How does a binder take hold of a surface that is oily and charged at once? The site here, on a DUF6883 domain-containing protein from Phenylobacterium sp., is largely helical, with two neighboring phenylalanines among acidic and basic side chains. Covering the rings frees them from water, but covering a charge is costly unless it finds a partner. Our binder is a nanobody, and its complexes and binding outcomes are all computed predictions, with no measurements behind them.

The target: MRLPKGELAIVDDRKVIDYLLSSTHPIGRHKAQVFKSALGLTAEGAFFFKDELRRAAIEGEAEITGQDAYGVRFRIDFQLTLNSKTAVIRSAWLSPATDQPPVFLTAFVV

The starting nanobody: DVQLQASGGGSVQAGGSLRLSCVASQNISSFKMLGWYRQVPGSQRERVALIARSFIVYAGSVEGRFTISRDNAKNSIYLQMNNLKPEDSAVYYCRAASSPDYWGQGTQVTVSS

Folding the sequences together gives this model.
Amino acid sequence: MRLPKGELAIVDDRKVIDYLLSSTHPIGRHKAQVFKSALGLTAEGAFFFKDELRRAAIEGEAEITGQDAYGVRFRIDFQLTLNSKTAVIRSAWLSPATDQPPVFLTAFVV
Amino acid sequence: DVQLQASGGGSVQAGGSLRLSCVASQNISSFKMLGWYRQVPGSQRERVALIARSFIVYAGSVEGRFTISRDNAKNSIYLQMNNLKPEDSAVYYCRAASSPDYWGQGTQVTVSS
Repeated sequence: MRLPKGELAIVDDRKVIDYLLSSTHPIGRHKAQVFKSALGLTAEGAFFFKDELRRAAIEGEAEITGQDAYGVRFRIDFQLTLNSKTAVIRSAWLSPATDQPPVFLTAFVV
Repeated sequence: DVQLQASGGGSVQAGGSLRLSCVASQNISSFKMLGWYRQVPGSQRERVALIARSFIVYAGSVEGRFTISRDNAKNSIYLQMNNLKPEDSAVYYCRAASSPDYWGQGTQVTVSS
């Protein structure tokens, strides 16, 4: 299925730049190392990655992974090619119960 | 506040070439990513090419035919488009990626068969 209101999806720049692609974040650096080794994707490419996440939110096949009082959680897997390397990215999203746009939670290379 | 001015569009026969230019009102070396996007009416804006310090990305449909480049001294980015096809017809927009993004006004490219 499609992610509800995916065209309005919110991707927080801080989560991408300062966590997922940060080589110095205490926890996020481990994901950043995998993004770098698998794709050569670093914080320099944050806006490229944000573009890809937004495209996934609009066009990707969404699977429900959970539901609670905060809303419905979705998984979207998509291919990403950079530096002649290709990887599958698993992204997680929250569709809030309050009829607001979905929010990007996290991503990693599978 | 950054102003971007795109130019170089026009009409050309399939197989032809065009060179797009985008001039910024401020020093482009301060932007981590710069790029070219295109849009046909009724469709979403499609990424064509991005340039960063350590990498360049092309859409698969243009790889090998298009070349993005930058000239920091002239505050400009360029898109050299070779072996143009009718499906390359679109309005082309330049982008300086930030929060918020800065976009040029667009320049029309029309490729006839």

Residues are numbered sequentially along each chain, with no antibody scheme. Each mutant is made from the running best and compared with it.

We begin in the binder's CDR3 loop with S99N, replacing a serine that hydrogen bonds to the target's D13. The prediction ranks the two designs about level. Asparagine only grazes D13, which suggests the hydrogen bond is worth little, and the starting design remains the running best.

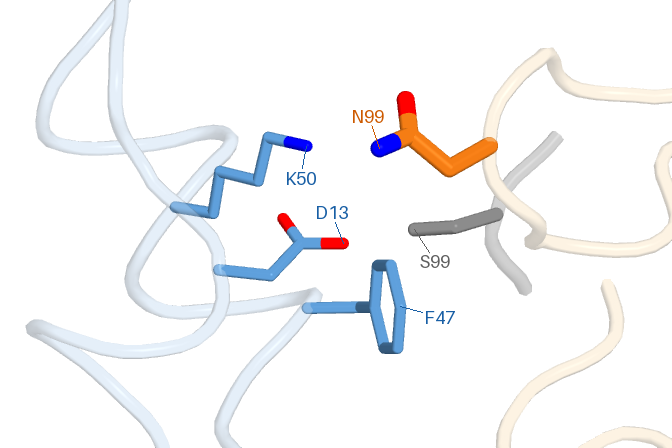
S99N beside the target's D13, F47 and K50, with the old side chain in gray, the new one in orange and target residues in blue. In every panel, a dashed line is a polar contact in that particular model; a bond that most other predictions lack is treated as absent in the text.

R95L, also in CDR3, removes an arginine that forms a salt bridge with the target's D51. Predicted affinity increases, and this mutant becomes the running best. Leucine rests against the target's F47, and the binder's Y37 and L50 now reach that ring too. A nonpolar cluster around F47 seems to be worth more than the salt bridge, perhaps because D51 already has polar partners in the binder's framework, Y37 and R47.

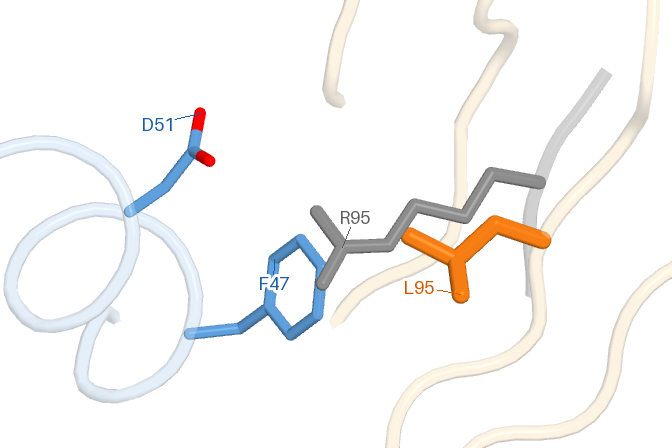
R95L with the target's F47 and D51.

In CDR1, M33L changes a methionine that lies across the target's F47 and F48. The mutant ranks far lower, and no reliable binding arrangement emerges, so there are no new contacts to read. Both side chains are hydrophobic, which points to shape: methionine is slender and flexible, while leucine's fork may not fit against the rings.

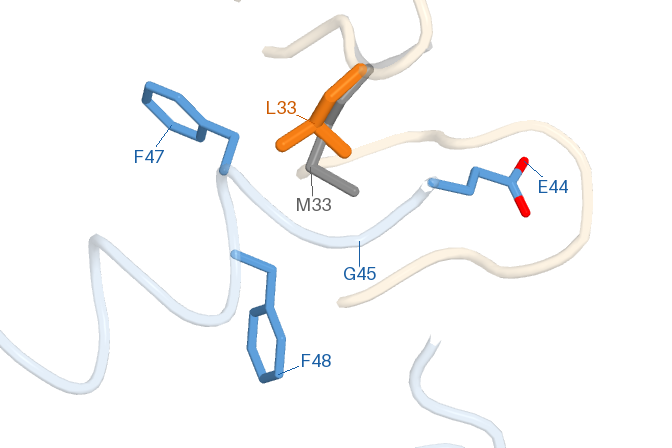
M33L laid onto the earlier design's pose, with the target's E44, G45, F47 and F48.

The next mutant pairs S99I with D101E in CDR3. In the running best, S99 only brushes the target's D13, and D101 leans on its F47. The pair comes out ahead in the prediction, and both substitutions are carried forward. Isoleucine meets the target's D13 and I17, while glutamate, one carbon longer than aspartate, keeps F47 and reaches a salt bridge with the target's K50. Either the added packing or the charge pair could be responsible.

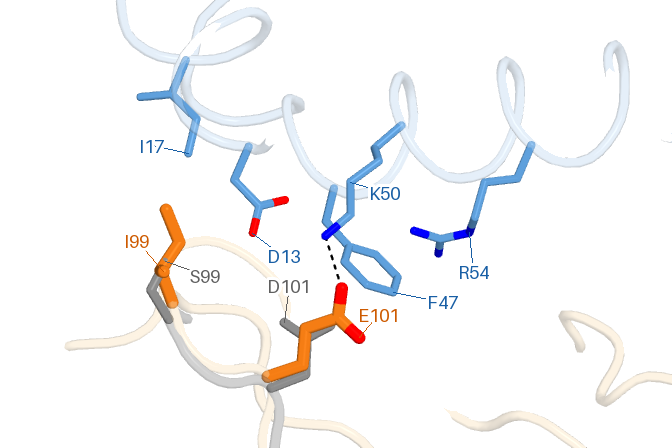
S99I and D101E with the target's D13, I17, F47, K50 and R54.

I28V and R53G arrive together. I28, in CDR1, has no lasting contact with the target, while R53, in CDR2, makes a backbone hydrogen bond to the target's E44. Predicted affinity decreases sharply. V28 stays out of the interface and G53 hardly meets E44. The binder's A52 also loses E44, S54 loses its backbone bond there, and L50 leaves the target's F47. Glycine may loosen CDR2, though an indirect effect of V28 cannot be excluded.

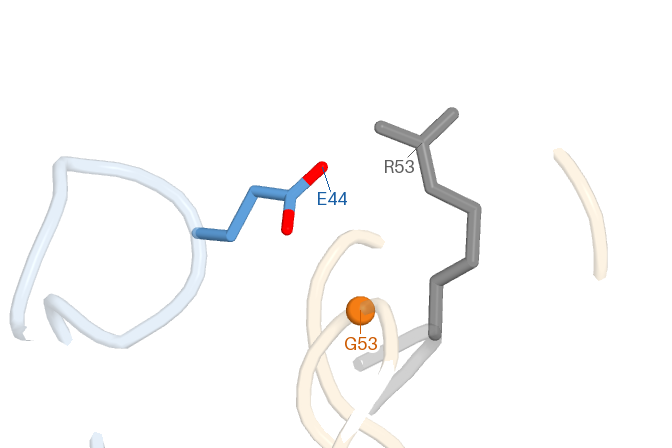
R53G next to the target's E44.

R53G appears again with M33Q, which alters the methionine covering the target's G45, F47 and F48. This mutant ranks lower. Glutamine, unbranched like methionine, stays in the interface and hydrogen bonds to the target's backbone at A46, F47 and F48. Meanwhile the binder's A52 and S54 let go of E44. That CDR2 loosens in both glycine mutants casts suspicion on R53G, and leaves the value of glutamine unsettled.

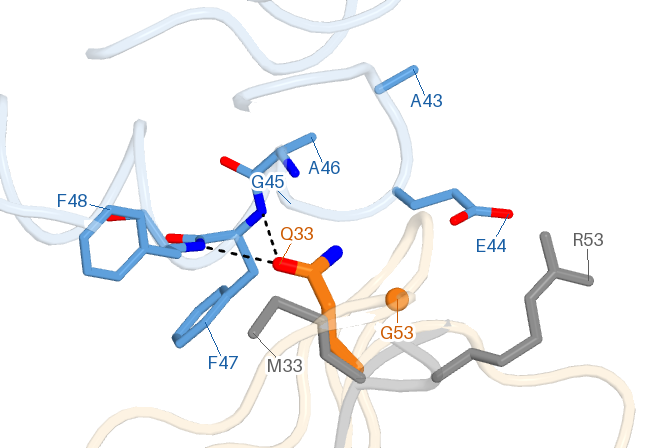
M33Q and R53G with the target's stretch from A43 to F48.

M33F and A97F put aromatic rings in place of that same methionine and a CDR3 alanine, both of which touch the target's F47. The result falls far behind in the prediction, with no dependable placement on the target. Two bulky rings may overcrowd the space around F47, although either alone might be enough.

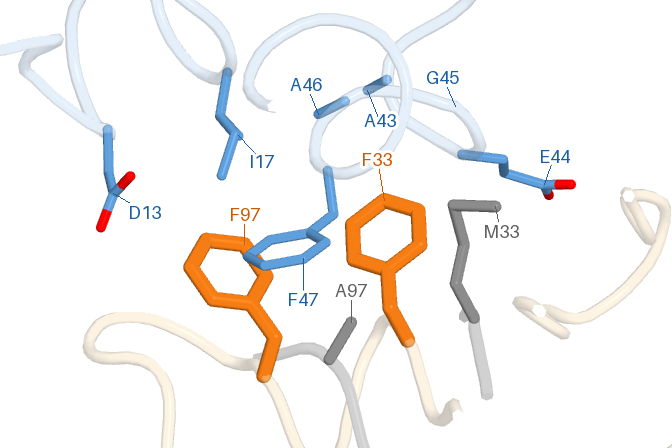
M33F and A97F with the target's D13, I17 and A43 through F47.

L95V shortens the binder's leucine that sits against the target's F47. The ranking hardly moves, so leucine stays. Valine still touches the ring, suggesting that this position needs a nonpolar surface more than an exact length.

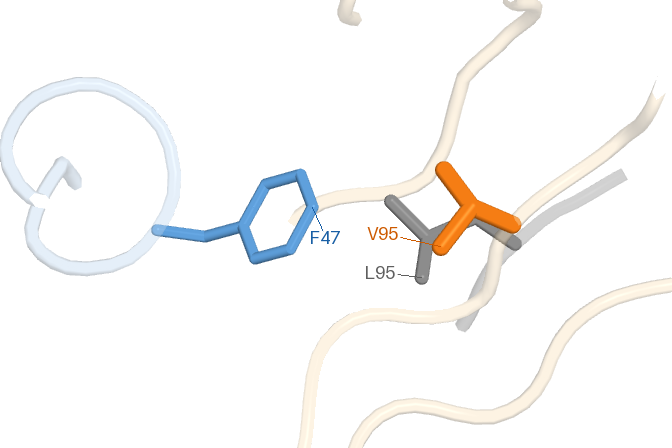
L95V beside the target's F47.

A97S adds a hydroxyl to the small CDR3 side chain next to the target's F47. Predicted affinity is essentially unchanged, and alanine is kept. Serine maintains the contact, probably because it takes up little more room.

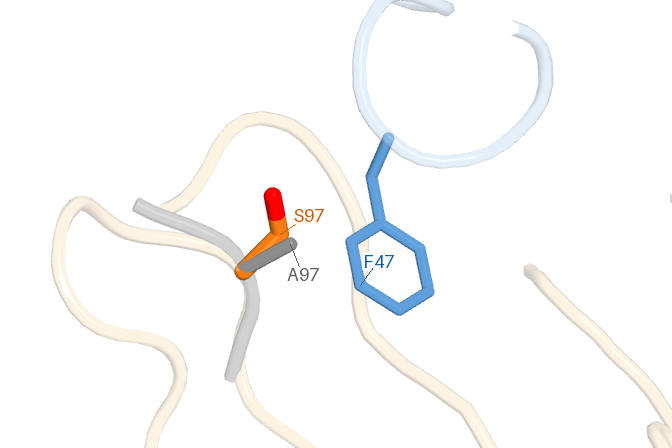
A97S beside the target's F47.

F55S and E101Y change two loops at once. F55, in CDR2, covers the target's G45 and L82, while E101 touches its F47 and pairs with its K50. The mutant ranks much worse, and its position on the target becomes uncertain. It gives up both a large hydrophobic side chain and a charge partner, and we cannot tell which loss matters more.

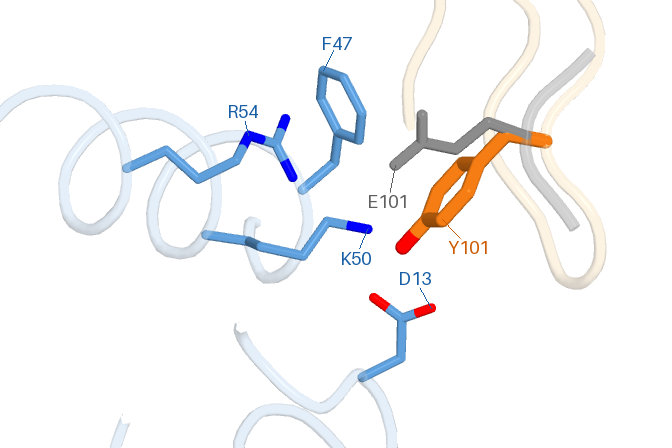
E101Y laid onto the earlier design's pose, with the target's D13, F47, K50 and R54.

At the start of CDR2, L50F enlarges a leucine that contacts both of the target's phenylalanines, F47 and F48. A large decrease in predicted affinity follows. The new ring touches the same two residues, so the contacts do not explain the drop. A rigid ring may simply fit less comfortably here.

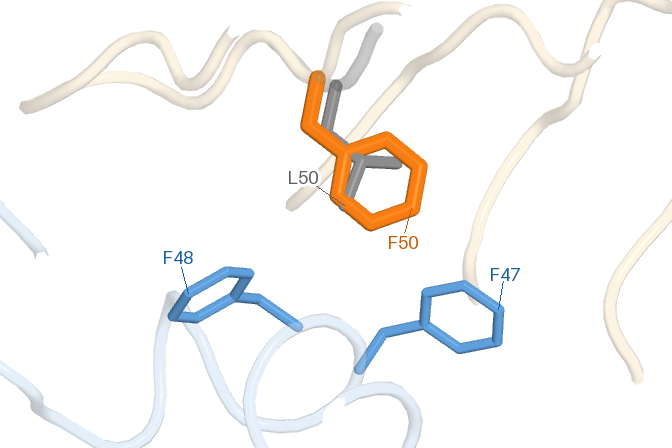
L50F with the target's F47 and F48.

I99L swaps the CDR3 isoleucine, which lies against the target's D13 and I17, for its isomer. This mutant comes out far ahead in the prediction and takes over as the running best. Leucine gives up I17 but meets the target's D13, V16, A46, F47 and K50, and the binder's W103 joins in at F47. Moving the branch one carbon away from the backbone apparently lets the side chain settle between these helical residues. With size and hydrophobicity nearly constant, shape is the likely cause.

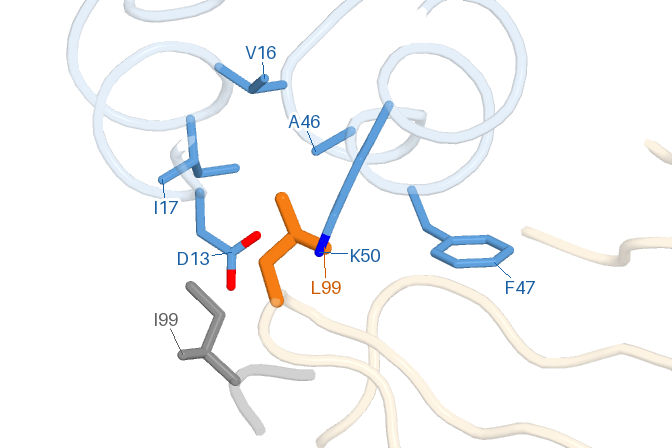
I99L with the target's D13, V16, I17, A46, F47 and K50.

Back in CDR1, K32Y replaces a lysine that rests on the target's E44. The prediction ranks it lower. Tyrosine spreads over the target's I17, E44, A46 and F47, but the binder's L99 loses V16, A46 and F47. The ring seems to compete with leucine for the same patch, gaining contacts at its neighbor's expense.

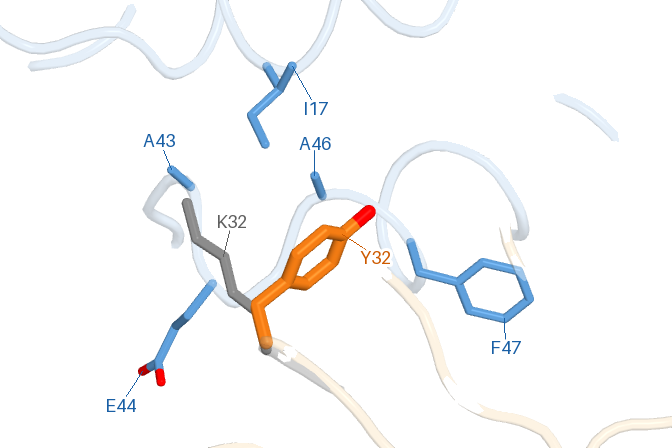
K32Y with the target's I17, A43, E44, A46 and F47.

L99D puts a carboxylate where the binder's leucine meets the target's D13, V16, A46, F47 and K50. Predicted affinity decreases steeply. The packing disappears, the aspartate sits near the equally negative D13, and the binder's W103 leaves F47. Lost nonpolar contact and charge repulsion probably both contribute.

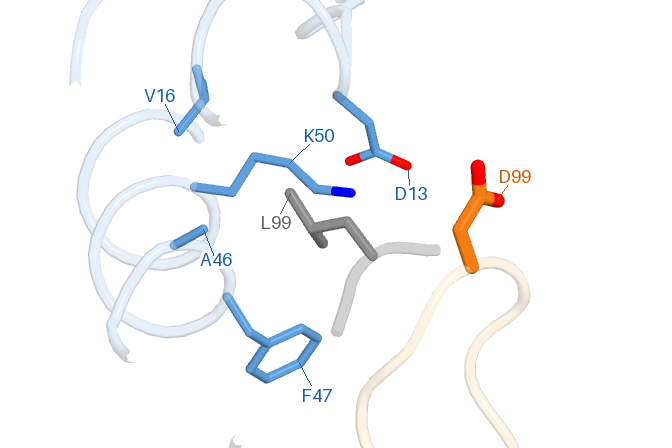
L99D with the target's D13, V16, A46, F47 and K50.

R53Y and L99Y introduce two tyrosines, one for a CDR2 arginine that now only skims the target's E44, the other for the leucine nestled by its V16, A46 and F47. The pair ranks far worse. Y53 hydrogen bonds to the target's T42 and the backbone of G45, and touches L82. Y99 reaches only D13 and I17, while the binder's M33 and L50 both lose F47. The central packing seems to be disturbed, though either tyrosine could be the cause.

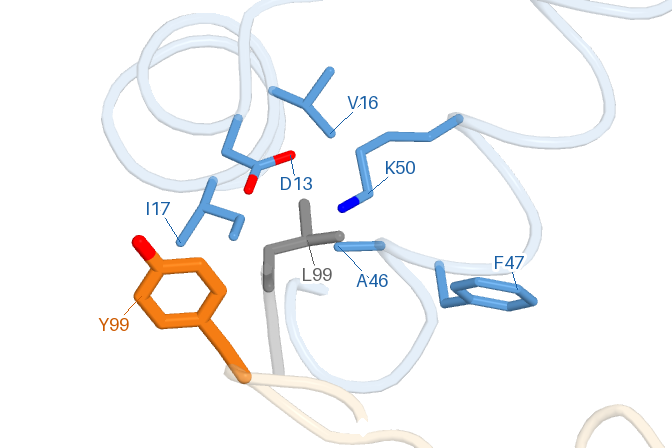
L99Y with the target's D13, V16, I17, A46, F47 and K50.

K32R exchanges the binder's lysine at the target's E44 for another positive side chain. The two come out about even in the prediction. Arginine keeps E44 and adds the target's I17, a contact that appears to count for little, and lysine is retained.

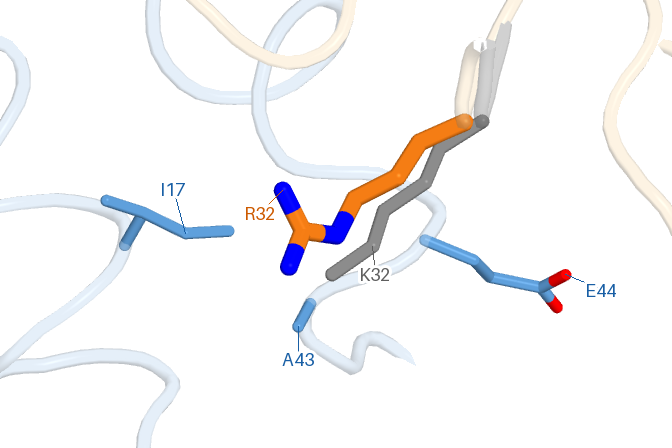
K32R with the target's I17, A43 and E44.

K32N makes that same lysine beside the target's E44 shorter and neutral. There is no real change in rank, and the running best stands. Asparagine still touches E44, so a positive charge seems unnecessary here despite the acidic neighbor.

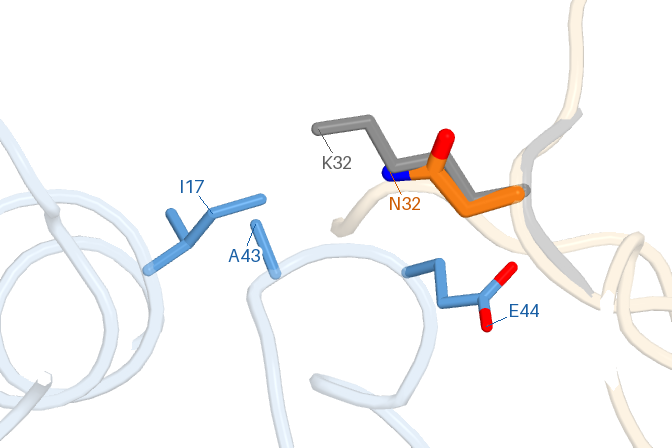
K32N with the target's I17, A43 and E44.

L95N and L99F alter two CDR3 leucines, the first against the target's F47 and the second spanning D13, V16, A46, F47 and K50. The mutant lands far behind in the prediction. N95 scarcely reaches F47, and the binder's Y37 loses it. F99 keeps most of leucine's partners, trading V16 for I17, but the binder's E101 loses its salt bridge to K50. Polarity at 95, bulk at 99 or both may be to blame.

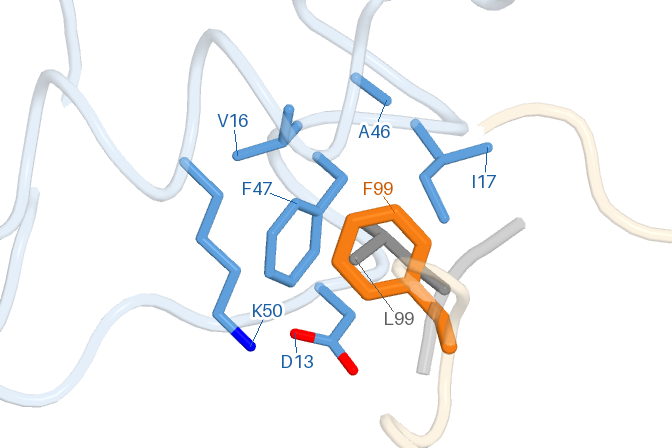
L99F with the target's D13, V16, I17, A46, F47 and K50.

S54N and E101F change two polar binder residues. S54, in CDR2, hydrogen bonds to the target's E44 through both backbone and side chain. E101 touches the target's F47 and forms salt bridges with its K50 and R54, though it also lies near D13. The prediction ranks this mutant much lower. N54 makes only glancing contacts, and F101 touches D13 and F47 but cannot pair with a charge. The binder's R53 gains a salt bridge to E44, which apparently does not make up for the polar links lost at the two positions.

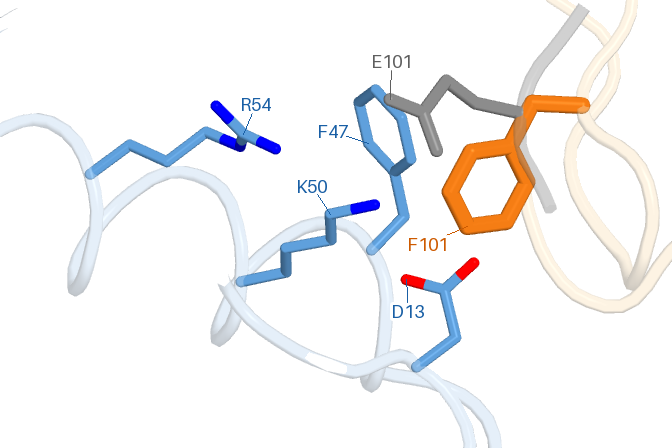
E101F with the target's D13, F47, K50 and R54.

The best design overall is the one reached with I99L. It carries R95L, S99L and D101E, all in CDR3, and ranks far higher than the start, with a confidently predicted interface.

Its sequence: DVQLQASGGGSVQAGGSLRLSCVASQNISSFKMLGWYRQVPGSQRERVALIARSFIVYAGSVEGRFTISRDNAKNSIYLQMNNLKPEDSAVYYCLAASLPEYWGQGTQVTVSS

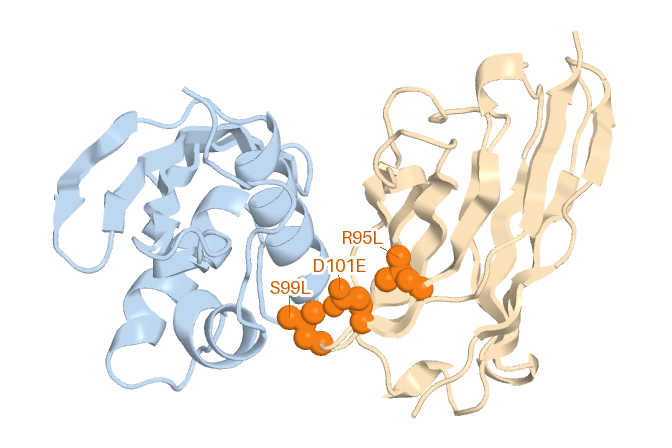
The final complex, with the target in pale blue, the binder in pale orange and the side chains that differ from the start as orange spheres.

What the predictions favor is a closely fitted nonpolar cover for the target's F47 and F48. The binder's M33 and L50 touch both rings, V57 meets F48, and Y37, L95, A97, L99 and W103 surround F47. Leucine is clearly preferred at 99, where it also reaches the target's V16 and A46. Leucine or valine serves at 95, and a small alanine or serine at 97. Methionine at 33 and leucine at 50 are best kept.

Around this core, the favored design matches the target's charges. The binder's E101 pairs with K50 and R54, its R47 with D51 and E52, and its S54 hydrogen bonds to E44, with F55 alongside covering G45 and L82. These positions were changed only in combination or not at all, so their individual worth is less certain. Binder position 32 accepts lysine, arginine or asparagine.

The predictions argue against leucine at 33, aromatic rings at 32 or 50, and a negative charge at 99 beside the target's D13. On the weaker evidence of double mutants, they also discourage glycine at 53, rings at 33, 97, 99 or 101, and asparagine at 95. At this site, the fit of a side chain appears to matter more than its bulk or how many residues it touches.